# Nanobody swaps against a Methanomicrobiaceae DNA polymerase beta domain protein

The target is a region of a DNA polymerase beta domain protein from Methanomicrobiaceae.

Target sequence: MYQMCRINIEESEGSFESLKLEIKRLAGKIRLRWNVERIILYGSVARGDYNEASDVDLLVVADFKERFHKRPGEIMEMTELPVEAICYTKEEFGEMLKRQNSFVCTILDEGILI

Starting nanobody, numbered sequentially along the chain: EVQLVESGGRLVRTGGSLRLSCAASGLTLSDYFMSWFRQAPGKEREVVADIGLDGSVTWHADFVKGRFTISRDNAKNTVYLQMNSLKPEDTAVYYCARYDPLRLGTPFHWGQGTQVTVSS

Predicted complex (target, then binder):
Amino acid sequence: MYQMCRINIEESEGSFESLKLEIKRLAGKIRLRWNVERIILYGSVARGDYNEASDVDLLVVADFKERFHKRPGEIMEMTELPVEAICYTKEEFGEMLKRQNSFVCTILDEGILI
Amino acid sequence: EVQLVESGGRLVRTGGSLRLSCAASGLTLSDYFMSWFRQAPGKEREVVADIGLDGSVTWHADFVKGRFTISRDNAKNTVYLQMNSLKPEDTAVYYCARYDPLRLGTPFHWGQGTQVTVSS
């Protein structure tokens, strides 16, 4: 059962720096678990216009061996952050790129490589 | 209206073969990752096979590996499950399920199912 988590928005820069540190720690855990090609932070957190209800939106490209619908849950279990993860293998990501999916293209344009 | 309709389920003998179809209407199926699930009486639904957008990436559960093959024909807006060497344990209602490729954790749309019965 996933418990809804919220980003801690107490004050200004201090809260954002703490959030960035937690995201970096999560990225480290992800890299320990899988061979990662890329992790991209996108959405409101990446833009800096997030609030307490915002998700931490990640695109993760790695050598996942799990079935595609199981992957986000594996990442959510690593953290208390309210993560929304899109998880592709390199081959699946290649399919999305070949099709020039507009949402994936937006993530690549606006996201922060982490 | 958006629909997923499974067909092709019927009674077959042990060792037989069957092909299931999942036809989509009101949507472009090639935009979605797809799965076949099955549910035997008194049991929970279980995933049988997964397929990516153009059909080049697939996955099959160990209990069907070598016997079942998922495929898709995007021109016909249809996903298939080829079922060979059928066993009584394969008796179930088979469902296709549609995933948003940007939210692969949970299917958001299911068909009504088609009954497969394998007699000894």

All structures and binding outcomes here are computer predictions, not measurements.

## Round 1: S35K

The starting nanobody, the first baseline, has no reliable placement on the target, so the contacts of its CDR1 Ser35 are unknown. Is S35K likely to harm binding?

Result: Yes, it is predicted to be harmful, and Ser35 stays. The lysine variant cannot be placed reliably either, so no contact explains the decline.

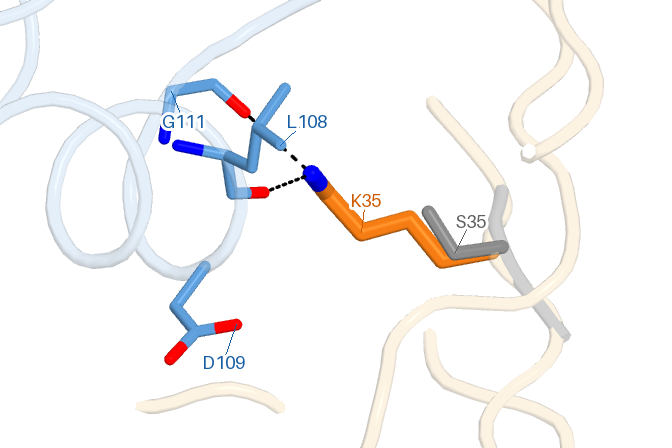
S35K near target Leu108, Asp109 and Gly111, with the old binder laid onto the new pose, the old side chain gray, the new one orange and target residues blue. These views use one predicted model apiece and draw its polar contacts as dashes; the discussion ignores those that don't recur across predictions.

## Round 2: L104P

Binder Leu104, in CDR3, also has no known partners. Does the L104P variant hold on to the target more tightly?

Result: Yes, its predicted grip tightens, and it becomes the baseline. The binder now takes a defined position, with Pro104 against target Pro72, Glu84, Ala85 and Ile86. Proline's compact ring may suit this largely nonpolar patch while stiffening the loop.

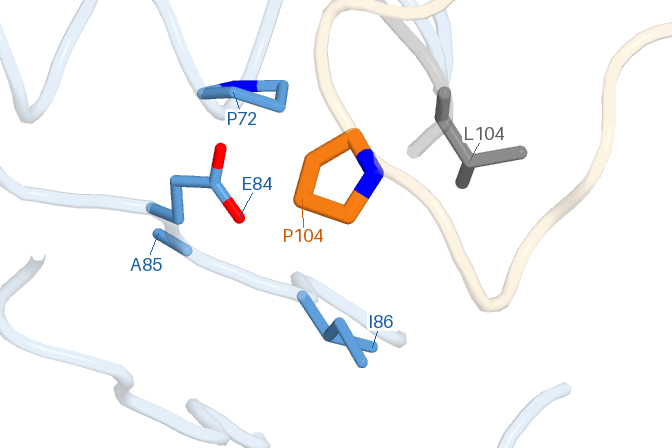
L104P with target Pro72, Glu84, Ala85 and Ile86, the old binder laid onto the new pose.

## Round 3: F33L

In CDR1, binder Phe33 rests against target Phe68, Tyr88 and Glu92. Does the F33L variant bind less well than the baseline?

Result: Yes, it is predicted to bind far less well, so Phe33 stays. No dependable binding arrangement remains. Leucine is hydrophobic too, but probably cannot replace a broad, flat ring against two aromatic neighbours.

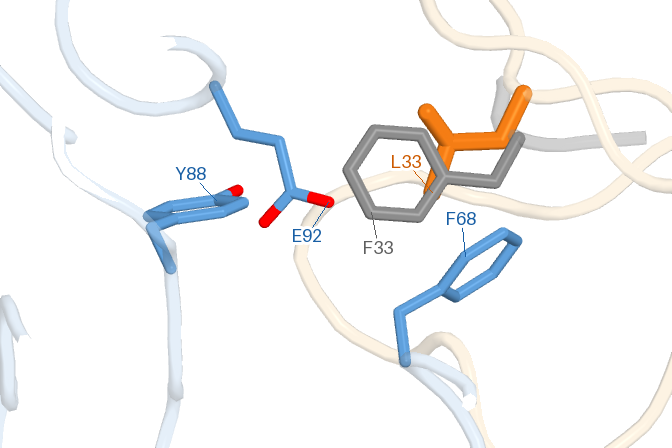
F33L with target Phe68, Tyr88 and Glu92.

## Round 4: G52Y

Binder Gly52, in CDR2, only grazes target Glu95. Would G52Y hurt how this binder sticks to the target?

Result: Yes, it is predicted to hurt badly, and the baseline stands. The variant has no convincing fit, which suggests that a bulky tyrosine crowds the space between CDR2 and the target helix.

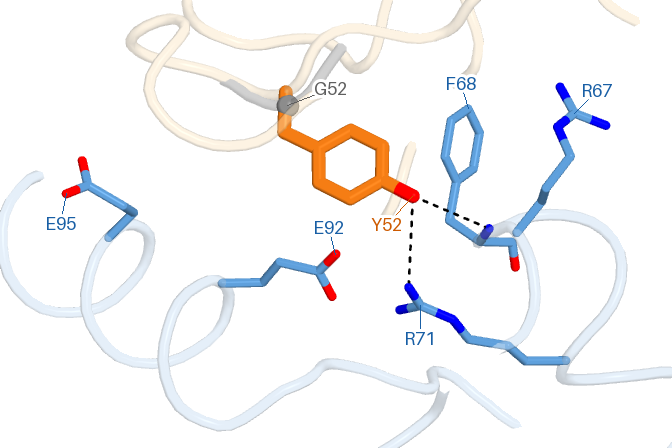
G52Y with target Arg67, Phe68, Arg71, Glu92 and Glu95.

## Round 5: D50P

Binder Asp50, in CDR2, forms a salt bridge with target Arg67 and lies against target Phe68. Does D50P compromise recognition of the target?

Result: Yes, predicted recognition is severely compromised, and Asp50 is kept. The binder's position becomes uncertain. Proline removes the charge that pairs with the arginine and may also distort the backbone.

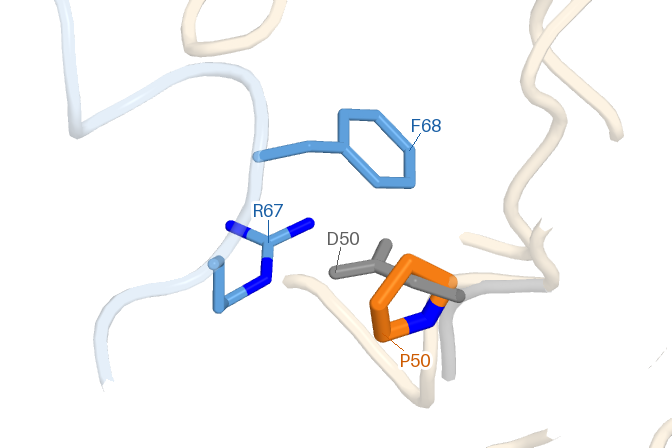
D50P laid onto the earlier pose, with target Arg67 and Phe68.

## Round 6: V57N

Binder Val57, in CDR2, makes faint contact with target Glu91 and Glu92. Is V57N likely to be harmful to binding?

Result: Yes, it is predicted to be very harmful, so Val57 stays. The variant cannot be placed with confidence. Such light contacts do not explain so large a loss, though the branched valine may help CDR2 keep its shape.

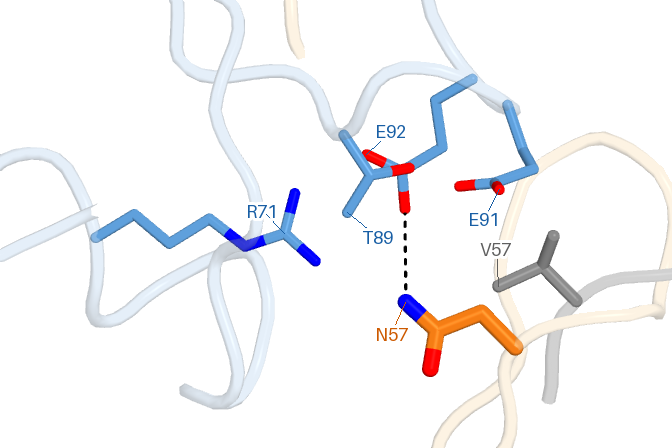
V57N with target Arg71, Thr89, Glu91 and Glu92.

## Round 7: P104W

In CDR3, binder Pro104 nestles against target Pro72, Glu84, Ala85 and Ile86. Does the P104W variant hold the target more tightly?

Result: Seemingly not; its predicted grip loosens sharply, and Pro104 remains. Like leucine before it, tryptophan gives no well-defined complex. This site appears to need proline's small size or backbone restraint more than hydrophobic bulk.

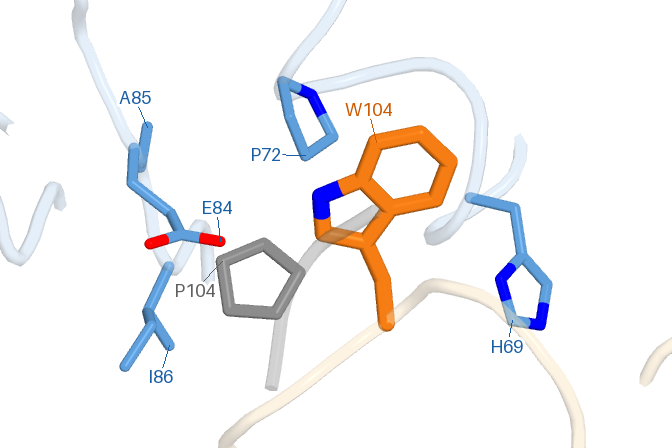
P104W with target His69, Pro72, Glu84, Ala85 and Ile86.

## Round 8: I51V

Binder Ile51, in CDR2, just brushes target Phe68. Does the I51V variant bind less well than the baseline?

Result: No, it is expected to bind about as well, and the baseline keeps Ile51. Val51 has no consistent target contact, and binder Pro104 loses its contact with target Glu84. Neither interaction seems to contribute much.

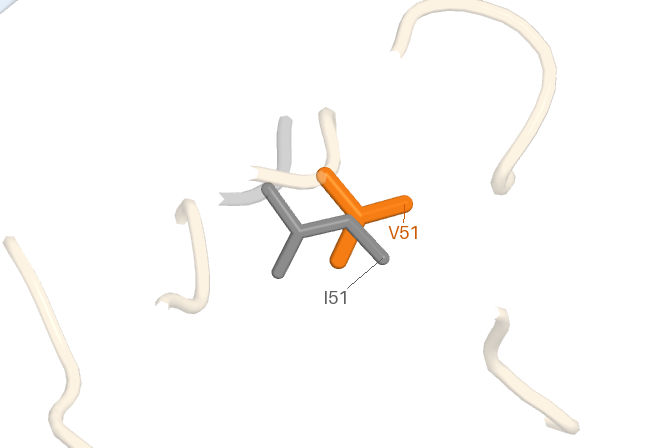
I51V, with no target residue close enough to draw.

## Round 9: L102F

Binder Leu102, in CDR3, sits against target Met96, Asn101 and Phe103. Would L102F hurt how the binder sticks?

Result: No, the prediction shows no real effect, and Leu102 stays. Phe102 keeps those partners and reaches target Val104, while binder Val57 gains contact with target Glu95. The patch apparently accepts either hydrophobic side chain, with no clear benefit from the added contacts.

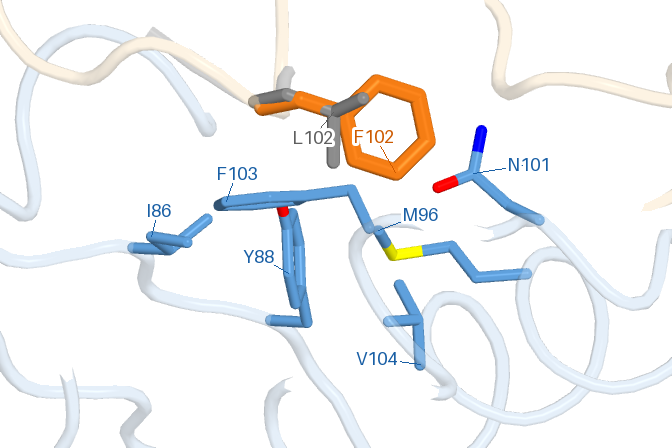
L102F with target Ile86, Tyr88, Met96, Asn101, Phe103 and Val104.

## Round 10: S35Q

In the current baseline, binder Ser35 of CDR1 lightly touches target Arg67 and Phe68. Does S35Q compromise recognition?

Result: Yes, computed recognition falls steeply, so the swap is dropped. The binder no longer has a clear position. Since lysine also fares worse than serine, this spot may lack room for a long side chain.

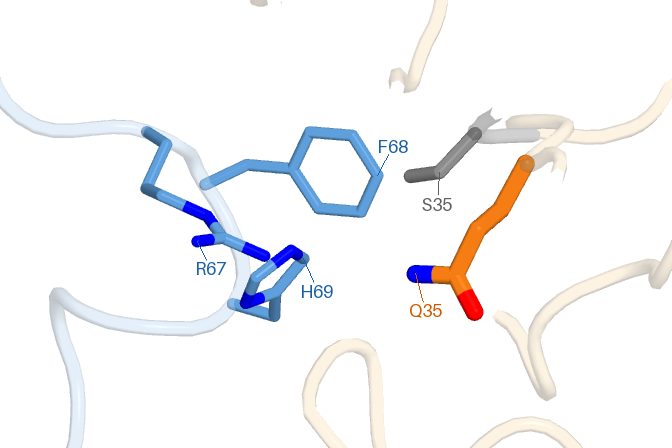
S35Q with target Arg67, Phe68 and His69.

## Round 11: G52S

Binder Gly52 has no side chain and scarcely reaches from CDR2 to target Glu95. Is G52S likely to harm binding?

Result: No, it is predicted to be beneficial, and it joins L104P in the baseline. Ser52 hydrogen-bonds to target Glu95. Binder Ser56 gains a backbone hydrogen bond to the same glutamate, and binder Asp54 gains a salt bridge with target Arg99. A small hydroxyl side chain probably fits where tyrosine cannot, helping the loop settle against the target.

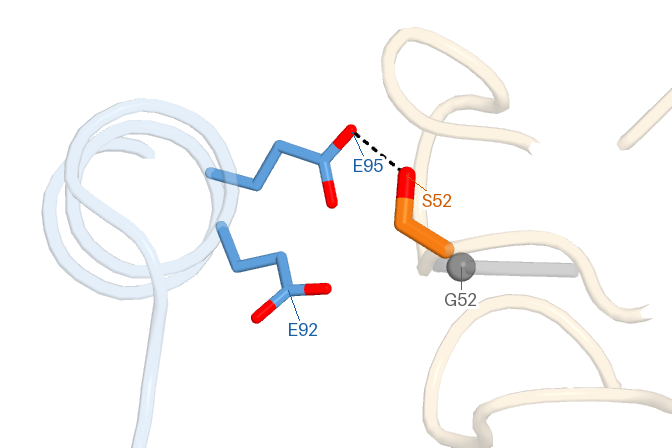
G52S with target Glu92 and Glu95.

## Round 12: L53E

Binder Leu53, in CDR2, makes a backbone hydrogen bond to target Glu95 and leans on target Glu95, Met96 and Arg99. Does the L53E variant hold on more tightly?

Result: Seemingly not; its modelled grip is far looser, and Leu53 stays. No trustworthy complex emerges. Despite the nearby arginine, glutamate probably sacrifices nonpolar contact with the methionine and repels target Glu95.

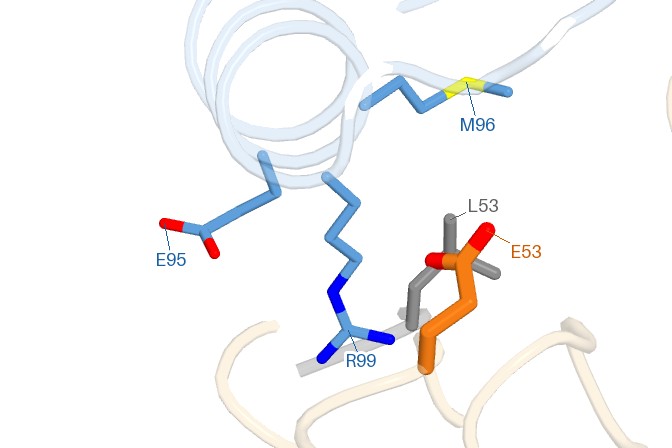
L53E with target Glu95, Met96 and Arg99.

## Round 13: F33S

The ring of binder Phe33, in CDR1, still meets target Phe68, Tyr88 and Glu92. Does the F33S variant bind less well than the baseline?

Result: Yes, predicted binding is far weaker, and Phe33 is retained. Serine leaves the binder without a reliable placement. Both the polar serine and the hydrophobic leucine fall well short here, pointing to a need for the aromatic ring.

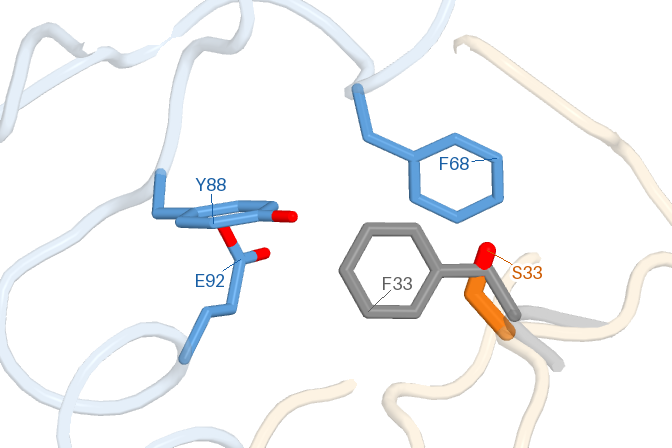
F33S laid onto the earlier pose, with target Phe68, Tyr88 and Glu92.

## Round 14: D54S

Binder Asp54, in CDR2, forms a salt bridge with target Arg99. It also touches target Glu95 and makes a backbone hydrogen bond to it, bringing like charges close. Would D54S hurt how the binder sticks?

Result: Yes, it is predicted to hurt, so Asp54 stays. Ser54 keeps the contacts with target Glu95 and adds a hydrogen bond, but gives up the salt bridge. Binder Asp31 now pairs with target Arg99, while backbone hydrogen bonds disappear between binder Ser30 and target Arg99 and between binder Ser56 and target Glu95. These losses seem to outweigh the relief from repulsion.

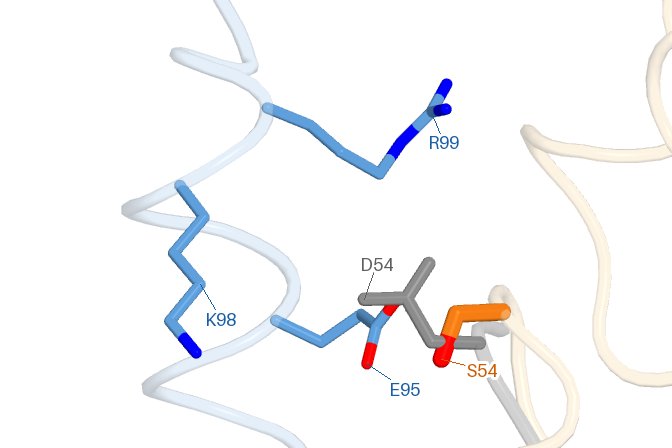
D54S with target Glu95, Lys98 and Arg99.

## Round 15: F108D

Binder Phe108, in CDR3, lies against target Phe68 and His69. Does F108D compromise recognition of the target?

Result: No, predicted recognition improves, and the swap enters the baseline. Asp108 itself makes no lasting target contact. Elsewhere, binder Asp31 gains a salt bridge with target Arg99, and binder Tyr99 a hydrogen bond to target Arg67. Binder Pro104 trades target Glu84 and Ala85 for Phe68, and binder Pro101 stops packing against target Tyr88. The benefit may be indirect, through a resettling of CDR3, but the contacts do not establish a cause.

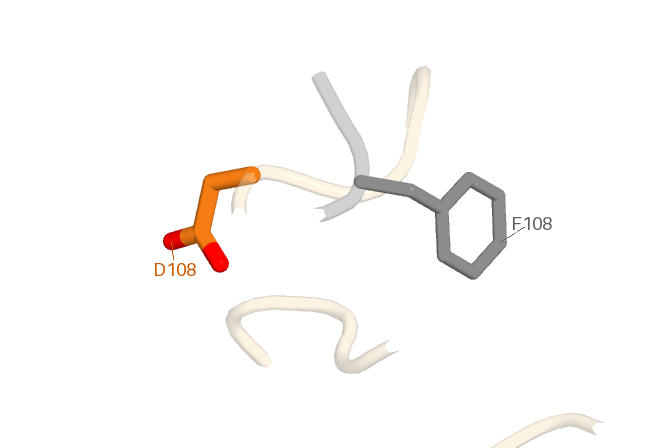
F108D, with the old binder laid onto the new pose and no target residue near enough to draw.

## Round 16: Y99F

Binder Tyr99, in CDR3, hydrogen-bonds to target Arg67 and rests on target His69. Is Y99F likely to be harmful to binding?

Result: No, it is predicted to be neutral, and Tyr99 stays. Phe99 loses the hydrogen bond but keeps the histidine contact, so the hydroxyl appears dispensable.

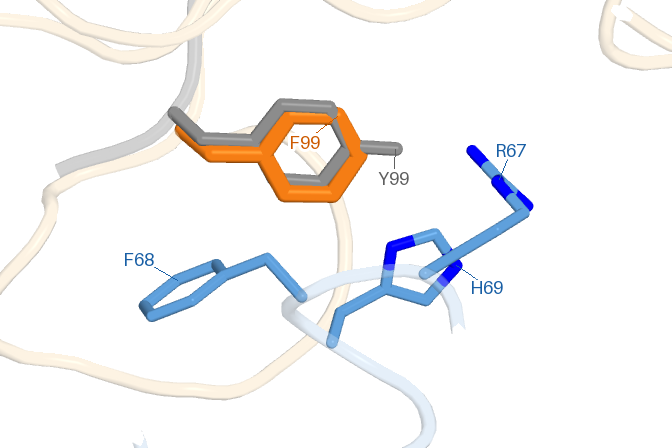
Y99F with target Arg67, Phe68 and His69.

## Round 17: D50T

In CDR2, binder Asp50 still pairs its charge with target Arg67. Does the D50T variant hold the target more tightly?

Result: Seemingly not; its predicted grip weakens greatly, and Asp50 remains. The variant has no dependable position on the target. Threonine is much gentler on a backbone than proline, yet both fare badly, making the lost salt bridge the likely common cause.

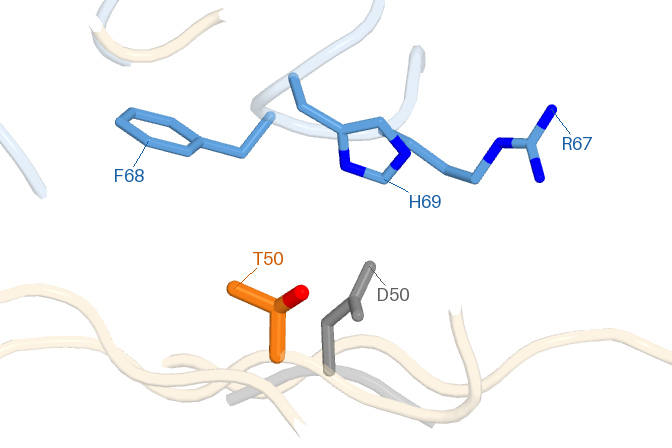
D50T with target Arg67, Phe68 and His69.

## The final design

The best design overall carries G52S, L104P and F108D. It is predicted to bind far better than the start, with moderate confidence in its modelled interface.

Final sequence: EVQLVESGGRLVRTGGSLRLSCAASGLTLSDYFMSWFRQAPGKEREVVADISLDGSVTWHADFVKGRFTISRDNAKNTVYLQMNSLKPEDTAVYYCARYDPLRPGTPDHWGQGTQVTVSS

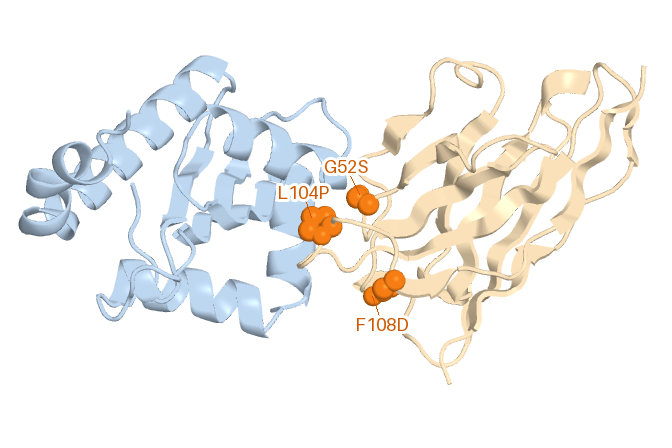
The whole final complex, with the target pale blue, the binder pale orange and the side chains that differ from the start as orange spheres.

## What this target wants from a binder

Around target Arg67, Phe68 and Tyr88, the predictions favor an aspartate at binder position 50 for the salt bridge and an aromatic ring at binder position 33. A compact proline at binder position 104 suits target Phe68 and Pro72.

Along the target helix from Glu91 to Arg99, they favor a CDR2 with a small hydrogen-bond donor at 52, a hydrophobic leucine at 53, a negative charge at 54 for target Lys98 and Arg99, and valine at 57. At binder position 108, aspartate is preferred to phenylalanine despite having no steady target partner.

The binder tolerates the conservative swaps I51V, Y99F and L102F without predicted gain. The predictions argue against long side chains at binder position 35, bulk at 52 or 104, loss of the ring at 33, loss of the charge at 50 or 54, glutamate at 53 and asparagine at 57.